Seminar talk: a nanobody against a DUF4406 domain protein

Our target is a DUF4406 domain-containing protein from Porphyromonas levii, and the sequence shown may be one domain of it. The binder is a nanobody, numbered straight along its chain.

Target sequence: MKQRIYISGPISGIPFDEAKIRFELAELKLRTAYPNAKMVNPTKHPLPKGMRWEWYMLIDLFLLSFCTHIYQLEGWENSDGAVIEERWSQHMKIKKVLLEPEKSLEKK

Starting binder sequence: QVQLVESGGGLVQAGGSLRLSCAASRRTEDILGMAWFRQAPGKEREFVAKIGRYALKGTYGDSVKGRFTISRDKGKNTVYLQMDSLKPEDTAVYYCAAETKGYRYRYESEFAYWGQGTQVTVSS

Co-folded model of the target and the binder:
């Protein structure tokens, strides 16, 4: 079964170009770690301007519902959308992706 | 229309603490989050702290990070700013603001409602 990985993190509340870069970097890291997985990056889908925040959230939760995994960017706890996505993923039993941290010099 | 009422300002010595409160005049589904800004005489308004309706943690300006804590009440129509380790540089009028849902591009927000402000004075 192919993995579908939803990327979750702060979008509103920071400049969109900054959010887009952070999500794209995460996508690159995930593609390296999971080369056969499909990536769902909410900063990439073109949505009409002028929709209510709730409609963007509904679309994102719909996309998340078809994912096998969720990857949470640093700062997700500060984001209303990312917190809602985390709670939804728990209800849907969507698994968390943990990228292996860079091995630090903390061996001792 | 939503009115924001700040309270808890006052005079305090350096190193002391204050707790500001901001209450919305009524609950409304349009408010996504609340924030604190401050403005000292002759200076531009500065972001202090923000917390979203559903977020687990607040976001802080660099000058107050580690010293100030924003929190919200269970009803989510009142927010607090706990200000610790106060410095004379924190002297300002502190304003509460409410971030609203809008028919805007998904990645933008605006602070549509503002309080009248409460004075905080930190003496040496």
């Amino acid at each position: 079964m192919k993995q579908r990985i939803y990327i979750s993190g702060p979008i509103s509340g920071i400049p969109f170009d900054e959010a887009k870069i952070r999500f794209e970097l995460a996508e690159l890291k995930l593609r390296t770690a999971y080369p056969n997985a499909k990536m769902v990056n909410p900063t990439k889908h073109p949505l009409p301007k002028g929709m209510r925040w709730e409609w963007y959230m509904l679309i994102d939760l719909f996309l998340l519902s078809f994912c096998t995994h969720i990857y949470q960017l640093e700062g997700w706890e500060n984001s209303d959308g990312a917190v809602i996505e985390e709670r939804w993923s728990q209800h849907m039993k969507i698994k968390k992706v943990l990228l292996e941290p860079e091995k630090s010099l903390e061996k001792k | 229309q939503v009115q924001l009422v700040e309270s808890g300002g006052g005079l305090v010595q350096a190193g002391g603490s204050l707790r500001l409160s901001c209450a919305a005049s009524r609950r409304t589904e349009d408010i996504l989050g609340m924030a604190w800004f401050r403005q000292a005489p002759g200076k531009e308004r500065e972001f202090v702290a923000k917390i979203g309706r559903y977020a687990l943690k607040g976001t802080y300006g660099d000058s107050v990070k580690g010293r100030f804590t924003i929190s919200r009440d269970k009803g989510k129509n009142t927010v607090y700013l706990q200000m610790d380790s106060l410095k004379p540089e924190d002297t300002a009028v502190y304003y509460c603001a409410a971030e609203t849902k809008g028919y805007r591009y998904r990645y933008e927000s605006e602070f549509a409602y503002w309080g009248q402000g409460t004075q905080v004075t930190v003496s040496s």

Every structure and every outcome in this talk is computed; nothing has been measured, so read each binding effect as a prediction.

Now the site. One part of the target surface is a helix carrying W76, E77, N78, D80, V83, I84, E86 and R87. Beside it lie W53, Y56 and D60, the loop from I11 to P15 with F16 just after it, and the stretch from P42 to K49. In the starting model, the binder's second loop (CDR2) runs along the first helix, with backbone hydrogen bonds to E77, N78 and D80. Its third loop (CDR3) covers the rest. The starting binder is our first current lead.

1. We begin in CDR2 with K50Y. In the current lead, K50 comes only lightly near the target's G13. The interaction made by the K50Y variant is predicted to lose strength against the current lead. The model doesn't settle on a reliable placement for this variant, so there are no new contacts to read. Perhaps the bulkier aromatic ring fits poorly here. The lead stays.

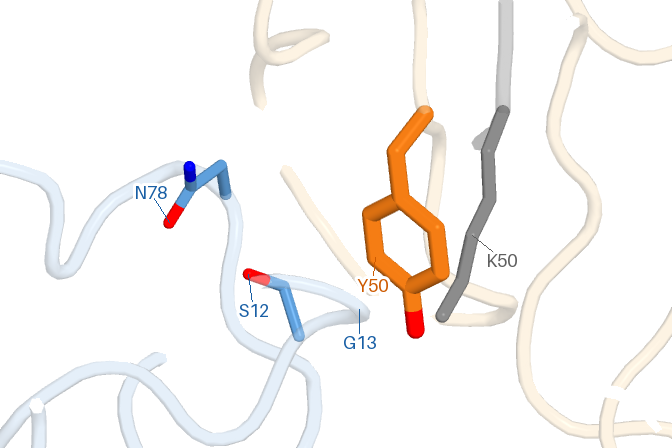
K50Y in close-up, old side chain gray, new one orange, with target residues S12, G13 and N78 in blue. Only one of the repeated predictions is pictured each time, with dashes for its possible hydrogen bonds; a bond that most other predictions lack is treated as absent in the text.

2. Still in CDR2, the swap is G52Y. G52 has no side chain and only grazes the target's D80. Introduced into the binder, G52Y gives a predicted affinity that is compromised. Again the modelled placement is too uncertain to interpret. A likely reason is size: a large ring goes where there was only a hydrogen. The lead is unchanged.

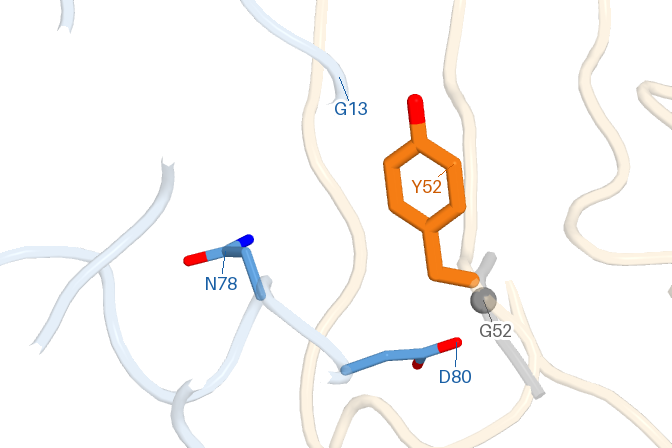
G52Y in close-up, with target residues G13, N78 and D80.

3. Next is Y54D. Y54 lies against D80 and I84 of the target, and its backbone hydrogen-bonds to D80. Introduced into the current lead, Y54D produces a large predicted loss in binding to the target. No trustworthy placement comes back. The swap trades an aromatic ring for a negative charge next to an acidic residue, and repulsion from D80 is a plausible cause. We keep the lead.

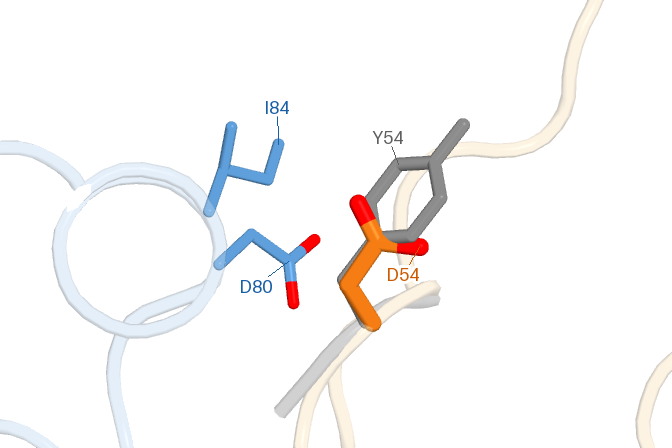
Y54D laid onto the earlier design's pose, with target residues D80 and I84.

4. Over to CDR3 and Y103T. Y103 rests against the target's R52. The interaction made by the Y103T variant is predicted to lose strength against the current lead. T103 now sits against G50 and M51 instead, and the contact with R52 is gone. The smaller side chain, without a ring, probably offers less surface to the target. The lead holds.

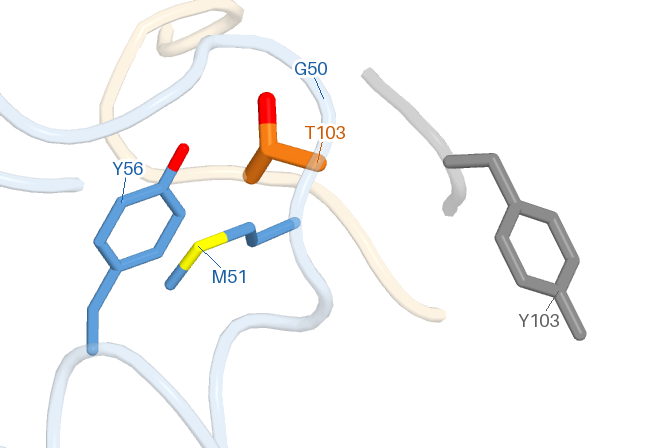
Y103T with the old binder laid onto the new pose, and target residues G50, M51 and Y56.

5. Back in CDR2, we try L56F. L56 sits on W76, E77 and V83, and pairs backbone to backbone with E77. Introduced into the binder, L56F gives an affinity that is predicted to be compromised. F56 keeps all those contacts, and the binder's R104 even gains a salt bridge with D60. But K57 loses its salt bridge with E77, and Y107 leaves I11. The contacts don't settle the matter; one guess is that a purely greasy ring gives the charged surroundings nothing polar. The lead stays.

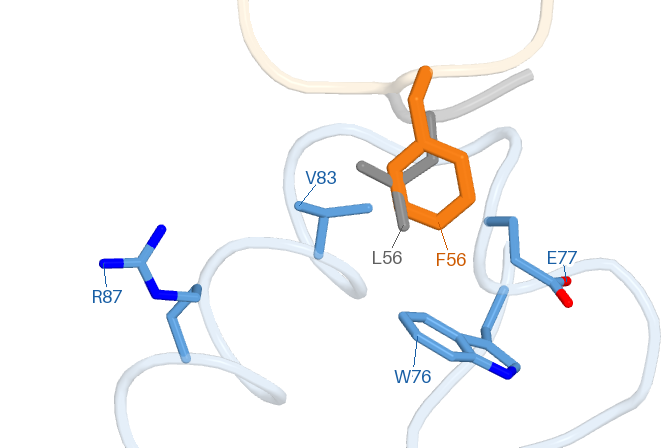
L56F in close-up, with target residues W76, E77, V83 and R87.

6. Y107R is the next CDR3 swap. Y107 lies against I11 and F16 of the target. Introduced into the current lead, Y107R produces no net change in predicted binding to the target. R107 finds no lasting partner, while the binder's R104 picks up I11 and a salt bridge with D60. Those new contacts may offset the lost ones. With no gain, the swap isn't carried forward.

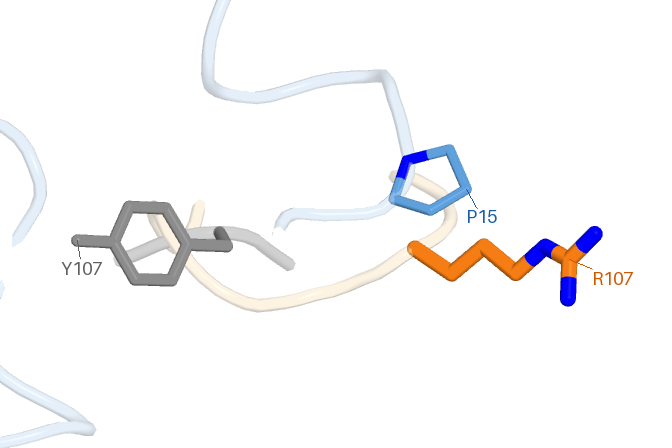
Y107R with the old binder laid onto the new pose, and target residue P15.

7. We return to position 56 with L56Y. L56 still touches W76, E77 and V83, with its backbone paired to E77. The interaction made by the L56Y variant is predicted to gain strength over the current lead. Y56 keeps those contacts, adds R87, and hydrogen-bonds to E86 and R87. Elsewhere, T59 reaches N78, and R104 reaches I11 and the backbone of P42, while Y107 leaves I11. The likely benefit is a ring that also carries a polar hydroxyl, which the phenylalanine lacked. L56Y becomes the current lead.

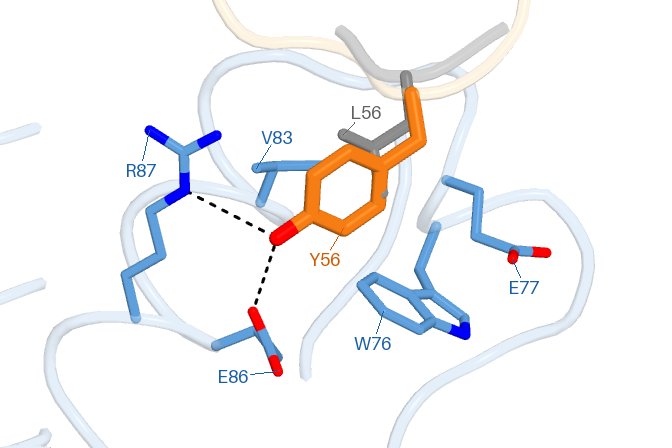
L56Y in close-up, with target residues W76, E77, V83, E86 and R87.

8. On this new lead, the swap is Y103W. Y103 now makes only slight contact with S12, G50, M51 and W53. Introduced into the binder, Y103W gives a predicted affinity that is compromised. W103 sits more firmly on G50 and M51, yet T59 loses N78 and R104 loses its hydrogen bond to the backbone of P42. The larger ring may gain its own contacts at its neighbors' expense. The lead stays.

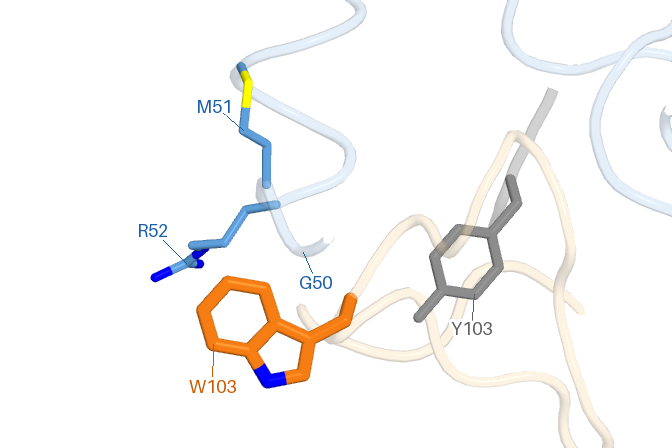
Y103W with the old binder laid onto the new pose, and target residues G50, M51 and R52.

9. Two residues along is Y105F, which removes just a hydroxyl. Y105 lies against F16, K49 and Y56 of the target. Introduced into the current lead, Y105F produces a predicted loss in binding to the target. F105 keeps only Y56. Y103 gains G50, but T59 loses N78, and Y107 loses G13 and I14. The hydroxyl probably helps the ring suit a patch that is part aromatic, part charged. We keep the lead.

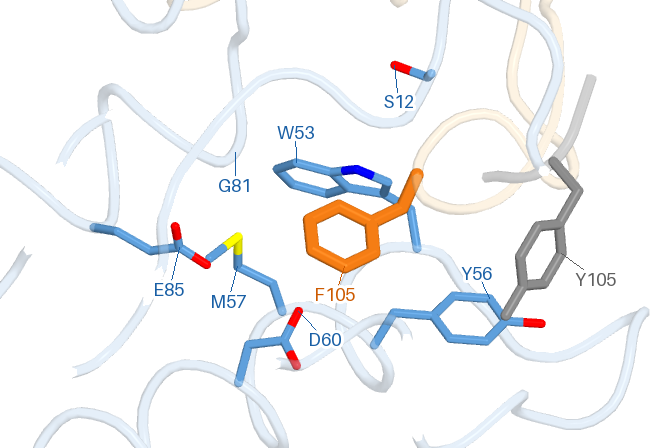
Y105F with the old binder laid onto the new pose, and target residues including W53, Y56 and D60.

10. Position 54 comes back as Y54E. Y54 covers D80 and I84, with its backbone hydrogen-bonded to D80. The interaction made by the Y54E variant is predicted to lose strength against the current lead. This is instructive, because E54 keeps those contacts and adds a salt bridge with R87. The acid still sits beside D80, so like charges may cost more than the new bridge returns. The lead is unchanged.

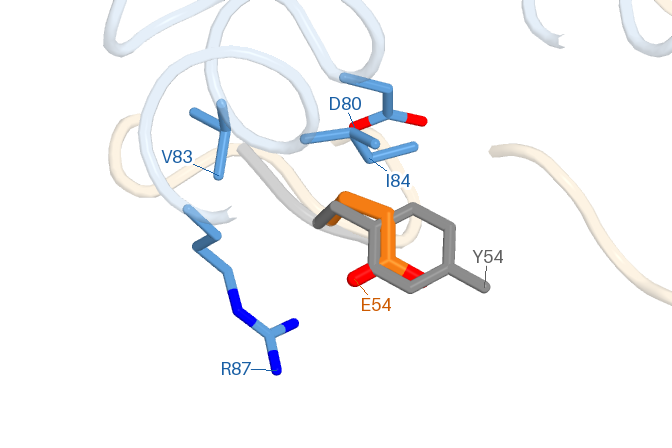
Y54E in close-up, with target residues D80, V83, I84 and R87.

11. Now G102L, in CDR3. G102 pairs backbone to backbone with the target's W53. Introduced into the binder, G102L gives a predicted affinity that is improved. That backbone pairing is no longer seen; instead, the leucine side chain lies on W53. Greasy contact with a large aromatic residue is a reasonable explanation. G102L joins L56Y in the current lead.

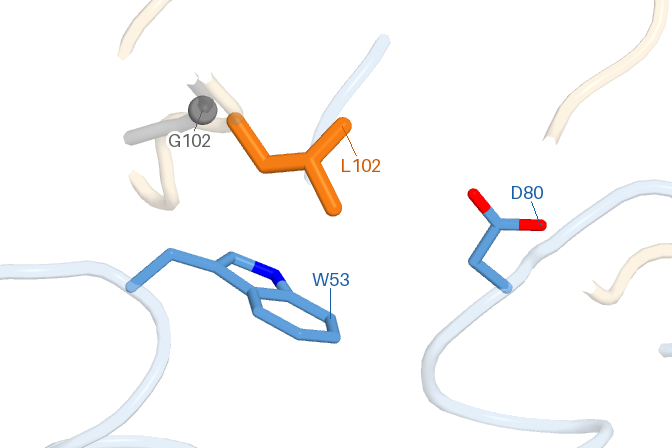
G102L in close-up, with target residues W53 and D80.

12. In CDR2, the swap is A55F. A55 is small, touches N78, and hydrogen-bonds to D80 through its backbone. Introduced into the current lead, A55F produces a large predicted loss in binding to the target. The model gives no dependable placement. The phenylalanine is probably too big for a spot where the binder's backbone runs close to the target. The lead stays.

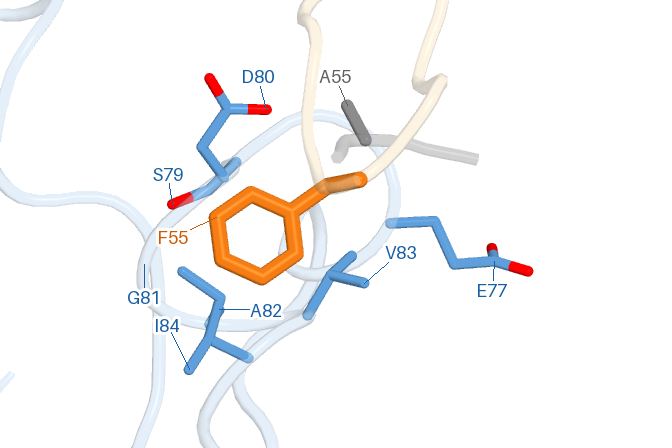
A55F laid onto the earlier design's pose, with target residues including E77, D80, V83 and I84.

13. Y56F tests the tyrosine now in the lead. Y56 covers W76, E77 and V83, pairs with E77 through its backbone, and hydrogen-bonds to E86. The interaction made by the Y56F variant is predicted to lose strength against the current lead. F56 keeps everything except the bond to E86, and K57 also loses its salt bridge with E77. The missing hydroxyl is the likely cause, in line with L56F. The tyrosine remains.

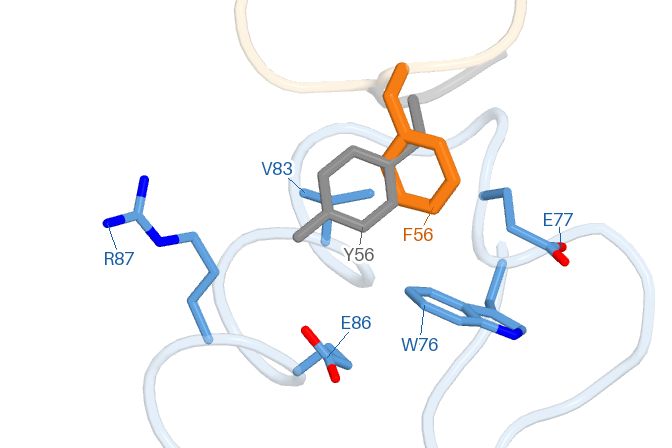
Y56F in close-up, with target residues W76, E77, V83, E86 and R87.

14. Y103P is next. Y103 makes slight contact with S12 and W53. Introduced into the binder, Y103P gives a predicted affinity that is badly compromised. P103 only brushes S12, and T59 loses N78. So few contacts change that they hardly explain so large a drop; proline's stiffness may disturb the loop's shape. The lead holds.

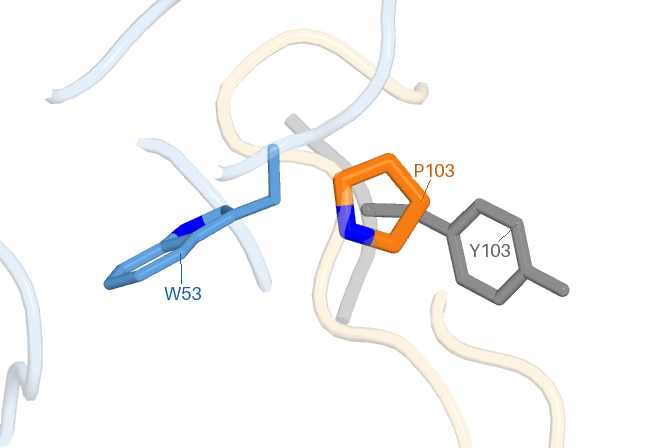
Y103P in close-up, with target residue W53.

15. At position 105, the swap is Y105R. Y105 touches F16, K49 and Y56. Introduced into the current lead, Y105R produces a large predicted loss in binding to the target. The whole placement shifts. R105 keeps F16 and Y56 and hydrogen-bonds to the backbone of H45, but loses K49, while R104 loses the backbone of P42. A positive charge near K49 is probably unwelcome. We keep the lead.

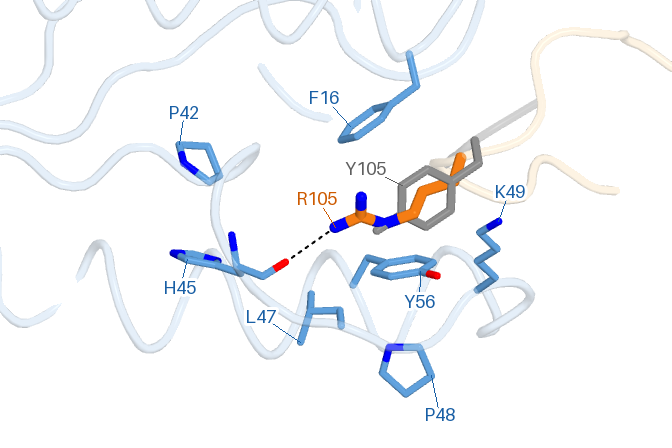
Y105R in close-up, with target residues including F16, H45, K49 and Y56.

16. In CDR1 we try D30S. D30 has no steady contact with the target. The interaction made by the D30S variant is predicted to gain strength over the current lead. S30 makes no steady contact either, so the interface doesn't explain the gain, and I leave it open. D30S joins L56Y and G102L in the current lead.

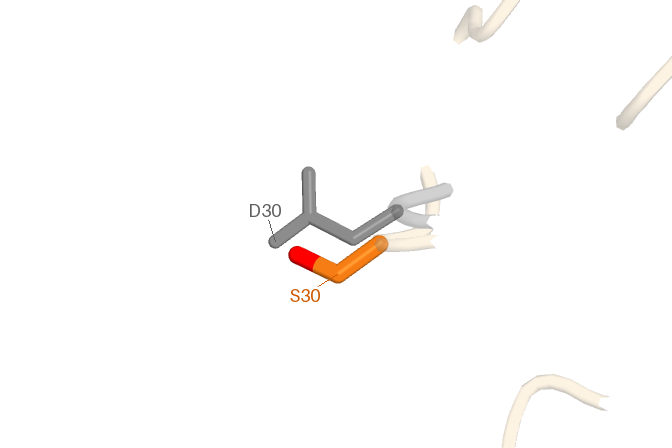
D30S in close-up, with no target residue near enough to be drawn.

17. Y105R is tried again, now with S30 in place. Y105 still touches F16, K49 and Y56. Introduced into the binder, Y105R gives a predicted affinity that is again badly compromised. R105 hydrogen-bonds to the backbones of P42, H45 and L47, yet K49 is lost once more. Extra hydrogen bonds don't rescue it, and charge repulsion from K49 remains the simplest guess. The lead stands.

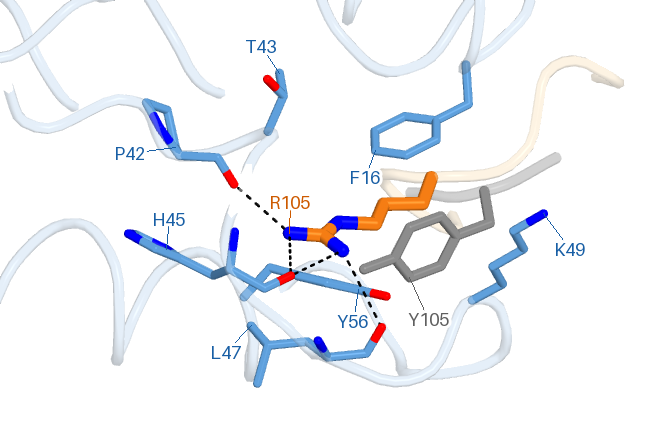
Y105R in close-up on the S30 background, with target residues including P42, H45, L47 and K49.

The overall best is therefore the starting binder with D30S/L56Y/G102L, and its predicted gain over the start is large.

Final binder sequence: QVQLVESGGGLVQAGGSLRLSCAASRRTESILGMAWFRQAPGKEREFVAKIGRYAYKGTYGDSVKGRFTISRDKGKNTVYLQMDSLKPEDTAVYYCAAETKLYRYRYESEFAYWGQGTQVTVSS

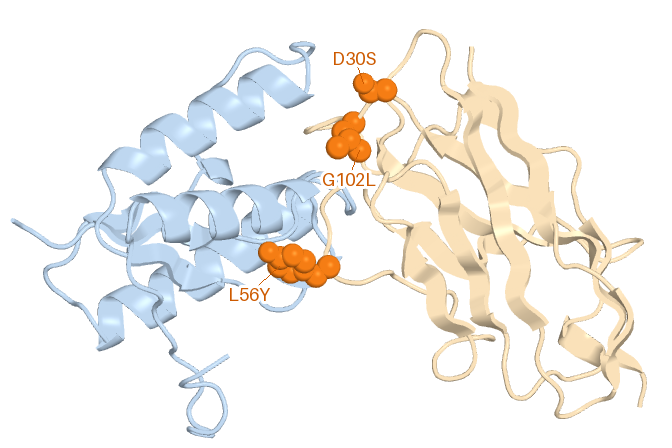
The whole final complex, target pale blue and binder pale orange, with the side chains that differ from the start as orange spheres.

So what does this target want from a binder? The predictions favor a CDR2 strand held along the helix by backbone hydrogen bonds to E77, N78 and D80. At position 56, they favor an aromatic ring with a hydroxyl, over W76 and V83 and within reach of E86; leucine and phenylalanine both do less well. At 54, keep tyrosine and avoid acids beside D80. At 55, stay small. Tyrosine at 50 or 52 is disfavored, though only the starting binder was tested there.

In CDR3, the predictions favor leucine at 102 against W53, and tyrosine at 105 against F16, K49 and Y56, with neither phenylalanine nor arginine replacing it well. Tyrosine also does best at 103, where threonine, tryptophan and proline all fall short. Position 107 looks more tolerant, since arginine matched tyrosine in the starting binder. R104, near Y56 and D60, appears useful but was never swapped. Serine at 30 is favored too, for reasons the contacts don't reveal.